# Shaping a minibinder against a DUF1330 domain protein

The surface this binder covers is a helical stretch of the target, together with the neighbouring strand and loops, where nonpolar side chains lie beside charged ones. The target is a DUF1330 domain-containing protein from Alphaproteobacteria, and the sequence shown may be just one domain of it. Every structure and binding verdict here comes from computation, not experiment.

Target sequence: MVMRISGFAGVVCAGLLSAACASVGDTAPVAASPAAETAPAYMLVLGQIHDRDAFMAGYASKLAPLYEKYGGTYLAVTGGPSVEILEGDYSAASVVIGKWKNMEAARAFWNSPEYAPLKAARIDNQWGDFDVILVQGLPEPD

Starting binder, 86 residues: DYYALYKMMRKKKMREFLREIRENPGNPKLMRRILEYLREEKKKGDGDEEYDEDDDDELYEAMYYYFMIQSRHPKIFRQMLEIADQ

This is the structural model for those sequences.
Amino acid sequence: MVMRISGFAGVVCAGLLSAACASVGDTAPVAASPAAETAPAYMLVLGQIHDRDAFMAGYASKLAPLYEKYGGTYLAVTGGPSVEILEGDYSAASVVIGKWKNMEAARAFWNSPEYAPLKAARIDNQWGDFDVILVQGLPEPD
Amino acid sequence: DYYALYKMMRKKKMREFLREIRENPGNPKLMRRILEYLREEKKKGDGDEEYDEDDDDELYEAMYYYFMIQSRHPKIFRQMLEIADQ
């Protein structure tokens, strides 16, 4: 029954693909290389706070223990007139920058069971609207 | 209670003191004095909160100090929480 066996011979390995299959067999560099994992991660929070007291009471003031647990620190907490628009069409009033040890730590915070209900409360009650962007930073200088 | 601490930090006299800290970054005397100011504001109780104003400058100013102290002075932040929770 050659057809079942040849179903995987769909040229993945035939012809030139013996060389390409050799490259398929390599453990292709993944985003989690050792150098990438030692670089800090930055979480950019861009948007607007709609209900300032409810936002602080139900959400933002409660983030402190989660930042401590997951190794997050604030680099910038700004909004309103403290945000200078030097070029472009950014119109949201809030800019927060958090730093984590690496991408894994930032993801652990974002996906944590402790953060999930806080995130849901912020979104379901419309206390604010944000774009939350996670980026890997450059390695720290020595 | 984290929100209780935030409410104390946004009181007018607390914000005025916190601005002095911003003007003198890294002055350990000023950071030590924050606990004294917080204890005095705690003694006044909730009635002294009638000076709260809901404008964007007050919101972002208090948020800045709350998270700055939490991030840069975590031992002092914990002591502030203890005072607020008394």

The binder approaches mainly with helices 1 and 4, meeting the target's helical residues from R52 to P65 and its strand residues Y74 and V77. All substitutions are in the binder. Each variant is built on the current lead, initially the starting design, and compared with it.

## Variant 1

Y2G + K11S + L59Q + Q70A is predicted to be severely damaging. In the lead, binder Y2 lies across target S61, A64 and P65, while L59 meets target R52 and Q70 meets target A64. K11 has no steady partner. Glycine removes a whole ring and favours helices poorly, a plausible cost, but the variant has no reliable placement and the blame cannot be divided.

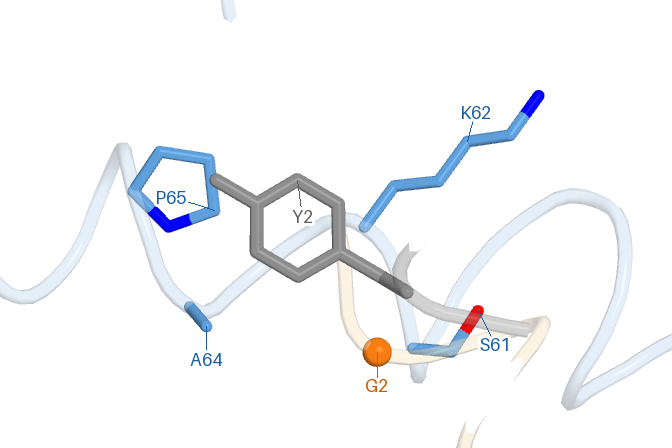
Y2G overlaid on the lead's pose near target S61, A64 and P65, with the old side chain in gray, the new residue in orange and the target in blue. The close-ups each come from a single predicted structure, whose polar contacts are dashed; the text counts only contacts that most of the models share.

## Variant 2

With D56Y + R72M, the modelled interaction gets weaker. Binder D56 in helix 4 forms a salt bridge with target R52, which tyrosine cannot reproduce, and binder R72 hydrogen-bonds to the backbone of target Y74. Either change could matter, since the new binding geometry is uncertain.

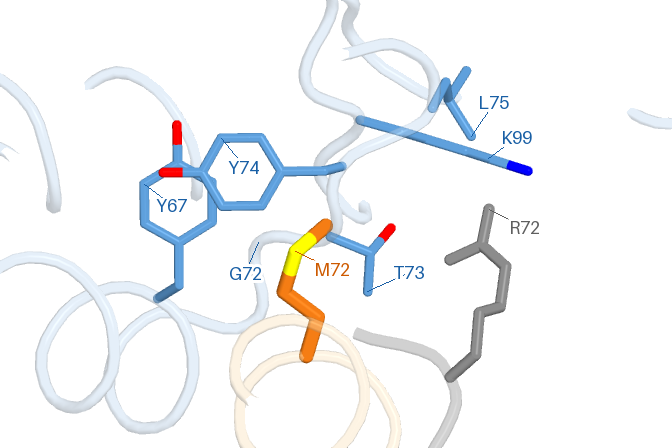
R72M superimposed on the lead's pose beside target T73, Y74 and L75.

## Variant 3

R10K + Y66N is predicted to be damaging, and no dependable pose emerges. Lysine keeps the charge with which binder R10 pairs with target D53. Asparagine is the bigger departure, probably too short to copy binder Y66, which rests against target S61 and hydrogen-bonds to its backbone.

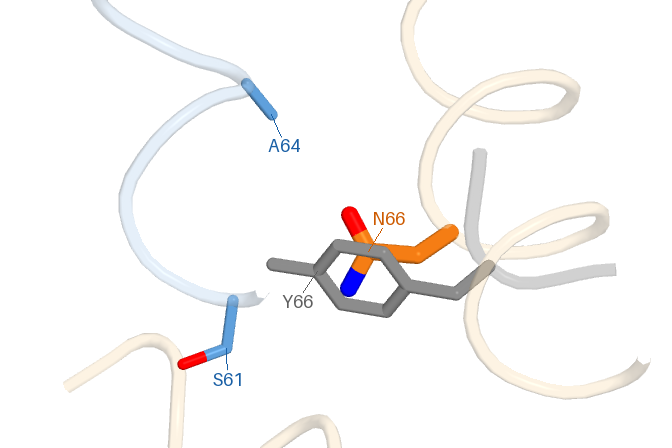
Y66N near target S61 and A64.

## Variant 4

Y6L + D56P + Y60R + R78Y makes the modelled interaction much weaker. The lead sets binder Y6 against target M56 and binder Y60 against target I49 and T78 through G80, while binder R78 only grazes target E68. The variant cannot be placed with confidence. Proline may disturb helix 4, and trading D56 away while adding R60 could make the surroundings of target R52 too positive.

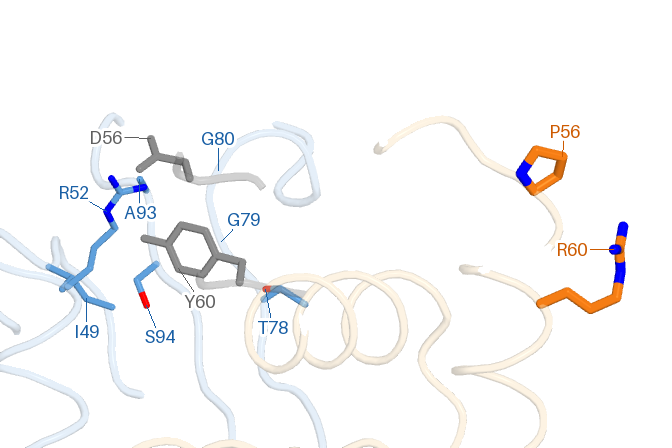
Y60R and D56P laid over the lead's pose, with target I49, R52 and T78 through G80.

## Variant 5

The prediction for Q70E + S71Y is damaging. At the end of helix 4, binder Q70 touches target A64 and S71 hydrogen-bonds to the backbone of target Y74. A new charge and a bulky ring may fit poorly at this close approach, though the pose is too uncertain to tell.

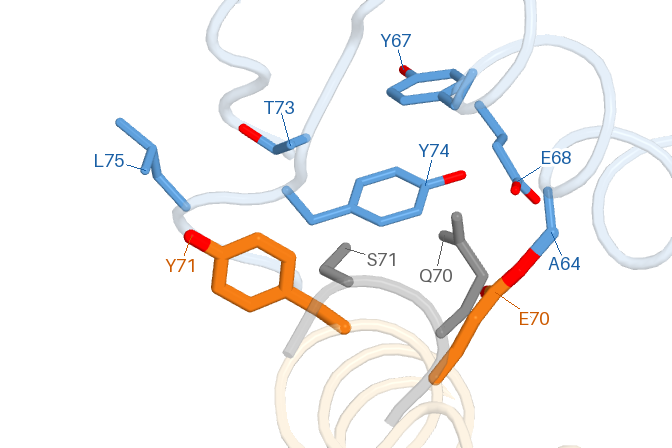
S71Y and Q70E among target A64, E68 and Y74.

## Variant 6

Y3W + F77I weakens the modelled interaction and leaves its geometry unresolved. Binder Y3 in helix 1 covers target M56 and A57, and F77 in helix 5 leans on target A64. Both replacements are hydrophobic, so shape may count here as well as greasiness.

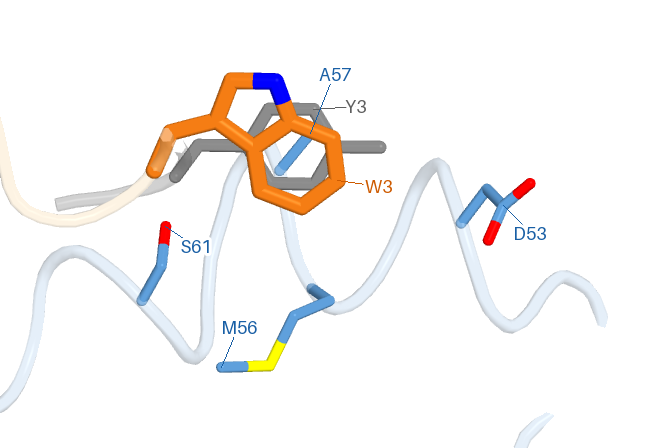
Y3W beside target D53, M56 and A57.

## Variant 7

Y60D + A84V is predicted to be highly advantageous and becomes the current lead. Binder position 60 gives up its contacts with target I49 and T78 through G80, and the aspartate forms a salt bridge with target R52, alongside binder D56. Elsewhere, binder Y3 gains a hydrogen bond to target D53, M63 reaches target R52, and Y66 reaches target M56.

Position 84 has no steady target contact before or after. The added charge pairing is therefore the likelier cause, although valine could help indirectly.

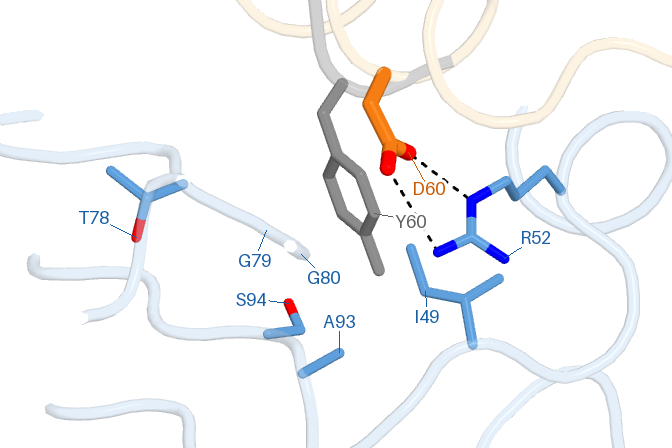
Y60D with target R52, I49 and T78 through G80.

## Variant 8

Under Y2R + D56E + Q70F + V84L, the modelled interaction gets far weaker, with no trustworthy pose. E56 retains its negative charge and position 84 was not in steady contact. Suspicion falls more on binder positions 2 and 70, whose tyrosine and glutamine both adjoin target A64 in the lead.

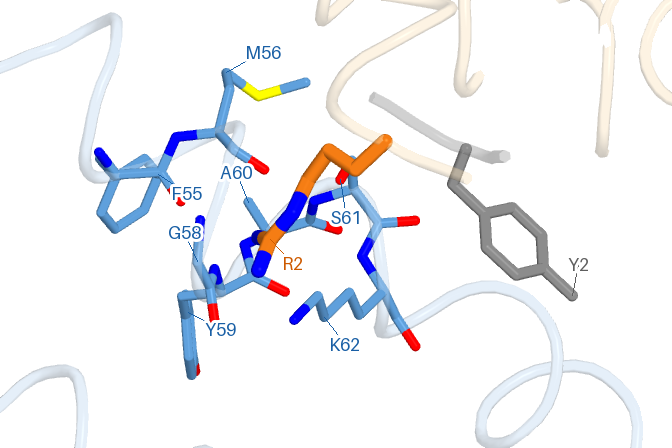
Y2R overlaid on the lead's pose near target M56, A60 and S61.

## Variant 9

Y6L + Y64R is predicted to be very damaging. Leucine still touches target M56, as binder Y6 did. Binder position 64 brushes target V77 as tyrosine, and as arginine only skims V77, T78 and S82. Meanwhile binder Y3 loses its hydrogen bond to target D53, D60 its packing against target R52, and M63 its contact with target I49. The replaced rings may help seat the neighbouring side chains.

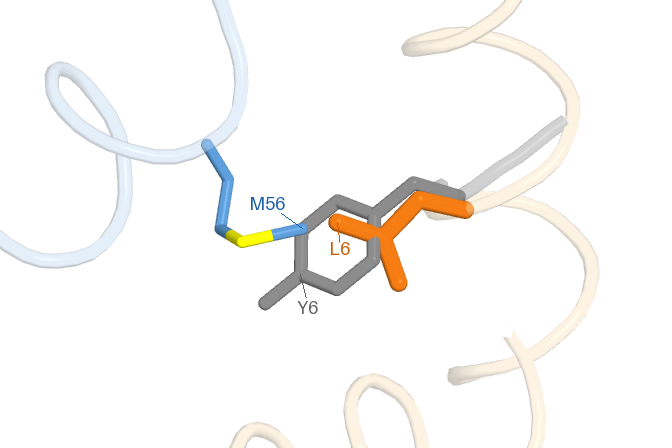
Y6L against target M56.

## Variant 10

M63I + Y66K + F67I + F77V sharply weakens the modelled interaction, and no convincing placement remains. This rewrites the middle of the interface, where binder M63 spans target I49, R52 and M56, Y66 meets target M56 and S61, and F67 sits among target M56, A60, Y74 and V77. Binder F77 also gives up the ring that met target A64. Short, branched side chains and a lysine probably cannot cover the same surface.

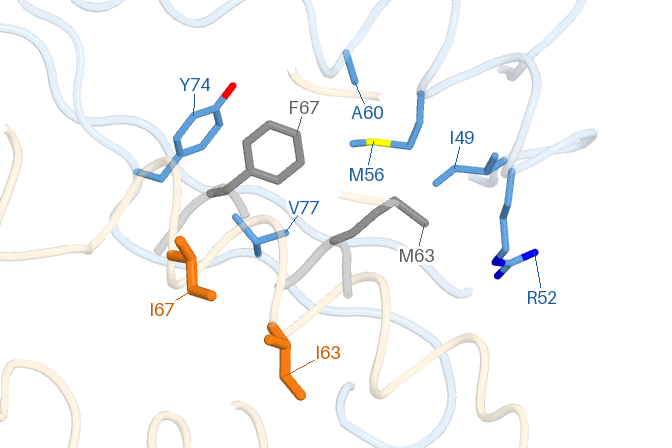
F67I and M63I superimposed on the lead's pose, with target I49, R52, M56, A60, Y74 and V77.

## Variant 11

Y2A + D56S + D57E + F67L is predicted to be heavily damaging. Binder A2 merely brushes target S61, S56 loses the salt bridge to target R52, and L67 keeps target Y74 and V77 but not M56 or A60. Binder position 57 trades a glancing contact with target P81 for others around target I49.

The binder shifts, gaining hydrogen bonds from S71 and R72 to target T73 and a contact from M63 to target F55. These apparently do not compensate, and binder Y3, L59 and F77 also lose interactions.

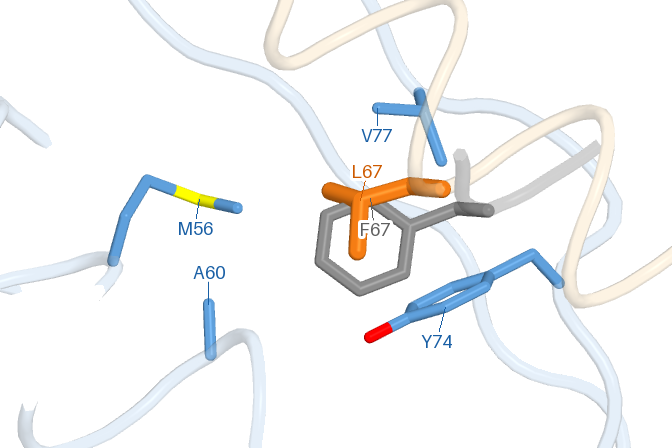
F67L amid target M56, A60, Y74 and V77.

## Variant 12

K7R + D56E is predicted to be tolerated, leaving the interaction about the same, so it is not carried forward. Binder position 7 has no steady partner either way, and E56 preserves both the packing and the salt bridge with target R52. Charge seems to matter more than length at binder position 56, which suggests that D56E was not the main problem in variant 8.

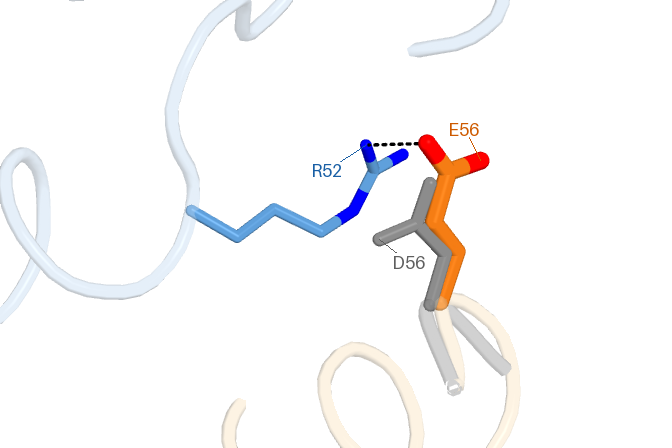
D56E next to target R52.

## Variant 13

With R10Y + L59Q, the modelled interaction gets stronger, and both join the current lead. Binder Y10 has no steady target contact, but K7, a turn away in helix 1, takes over the salt bridge to target D53. Binder Q59 lies against target R52 as leucine did, and its polar amide may suit that charged neighbourhood. Neither substitution is isolated, though L59Q now looks an unlikely sole cause of the loss in variant 1.

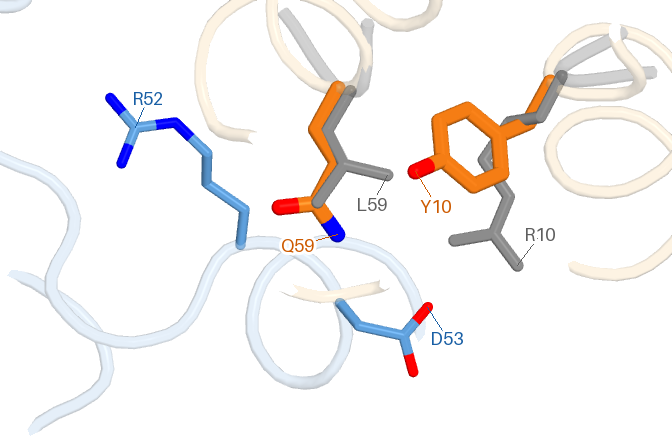
L59Q and R10Y with target R52 and D53.

## Variant 14

Y6K + E61W + Q70R + R78E is predicted to be severely damaging, with the binder's position uncertain. The lead has binder Y6 on target M56, E61 just reaching target G79, Q70 against target A64 and Y74, and R78 in a salt bridge with target E68. Reversing that last charge may cause repulsion, while K6 and R70 bring charges to largely nonpolar contacts.

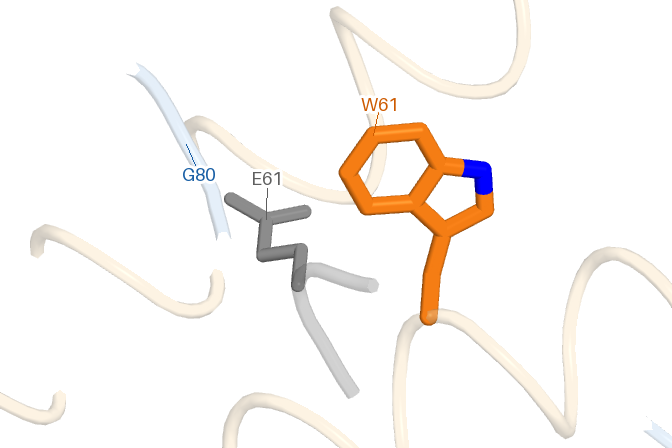
E61W laid over the lead's pose near target G80.

## Variant 15

The modelled interaction becomes much weaker with Y6I + F67S. Binder I6 still meets target M56, but S67 touches only target Y74 and V77, letting go of M56 and A60. Binder Q59 gains a contact with target M56, yet Y3 and K7 lose contacts with target D53, and M63 leaves target I49. Serine probably underfills the space the phenyl ring occupied, though position 6 may share the blame.

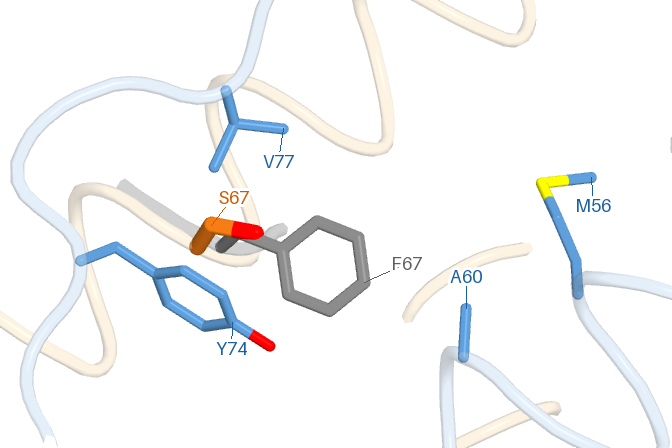
F67S surrounded by target M56, A60, Y74 and V77.

## Variant 16

K7R + E53R + E58A + I69V is predicted to be advantageous and becomes the current lead. In a binder loop, E53 had no steady partner, whereas R53 forms salt bridges with target D51 and D53. Nearby binder Y51 now rests on target D53 and hydrogen-bonds to it. Binder position 7 gives up its own bridge to that aspartate, and positions 58 and 69 remain without steady contacts. Reversing a charge beside an acidic patch is the most plausible explanation, but the substitutions act together.

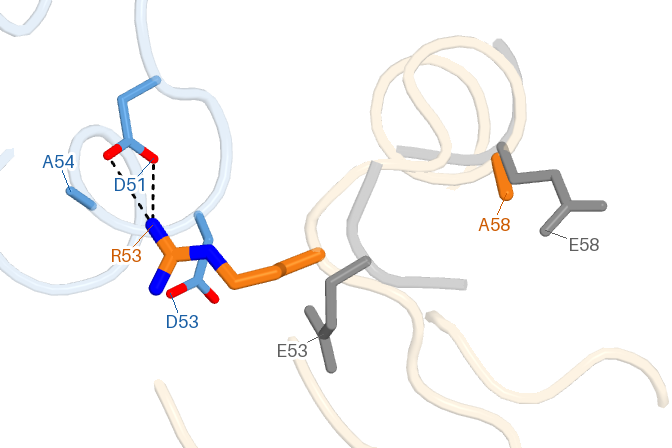
E53R and E58A with target D51, D53 and A54.

## Variant 17

Y6I + F67Y greatly weakens the modelled interaction. Binder I6 keeps its contact with target M56. Y67 retains target A60, Y74 and V77 and adds a hydrogen bond to the A60 backbone, but loses M56. Binder Y66 also leaves target M56, Q70 leaves target Y74, and R53 loses its bridge to target D51. The hydroxyl may displace the ring, or Y6I, shared with variant 15, may be responsible.

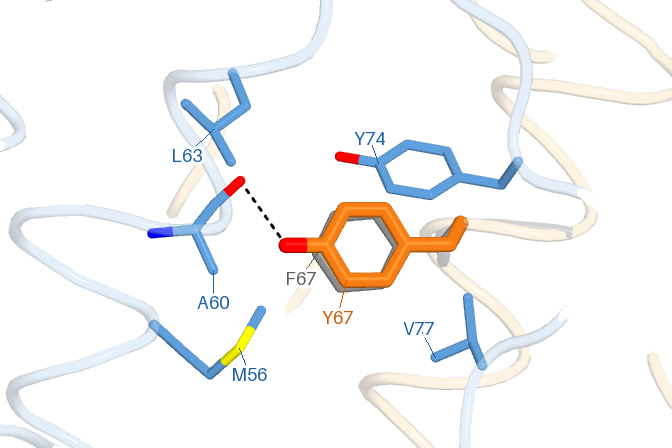
F67Y among target M56, A60, Y74 and V77.

## Variant 18

Y6F + Y64F is predicted to be very damaging, although it only removes hydroxyl groups. Binder F6 still meets target M56 and F64 still meets target V77, as the tyrosines did. The one evident loss is the bridge from binder R53 to target D51, so the contacts do not really explain a drop this large.

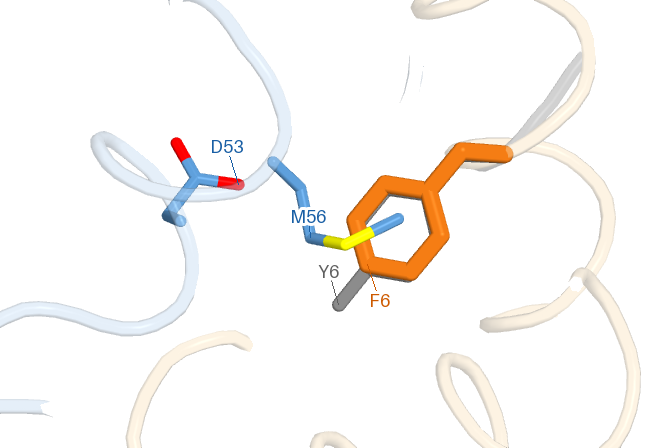
Y6F near target D53 and M56.

## The final design

The best design overall is variant 16, which carries K7R + R10Y + E53R + E58A + L59Q + Y60D + I69V + A84V. Its interface is modelled with confidence, and its predicted interaction is much stronger than that of the starting design.

Final sequence: DYYALYRMMYKKKMREFLREIRENPGNPKLMRRILEYLREEKKKGDGDEEYDRDDDDAQDEAMYYYFMVQSRHPKIFRQMLEIVDQ

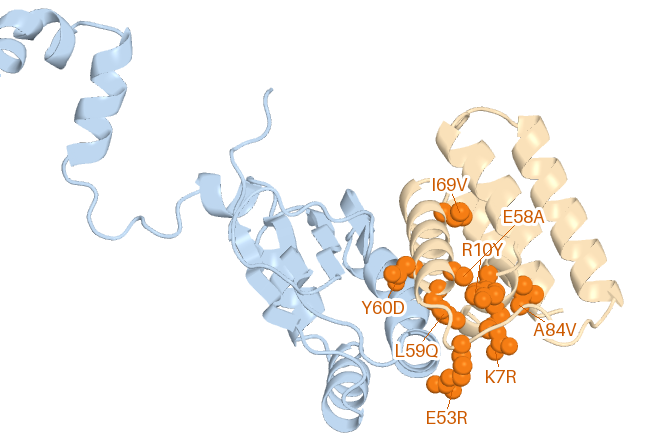
The final complex, with the target in pale blue, the binder in pale orange and side chains that differ from the start as orange spheres.

## What this target wants from a binder

The predictions favor a hydrophobic, largely aromatic centre. Binder M63, Y66 and F67 gather around target M56, with F67 extending to target Y74 and V77. From helix 1, binder Y2, Y3 and Y6 line the target's helical face. Binder Q70 and F77 cover target A64, while S71 and R72 hydrogen-bond to the backbone of target Y74.

Around that centre, they favor complementary charge. Target R52 is best served by acidic side chains at binder positions 56 (aspartate or glutamate) and 60 (aspartate), with glutamine accepted at 59. Target D51 and D53 suit an arginine at binder position 53, supported by hydrogen bonds from binder Y3 and Y51 to D53.

The models argue against shrinking or charging the central aromatics, crowding binder S71, or removing acid near target R52. Every variant that replaces binder Y2, Y6, Y64 or F67 fares much worse, even with a similar ring. Those substitutions always come with others, so keeping these residues is the cautious reading, without proof that each is essential.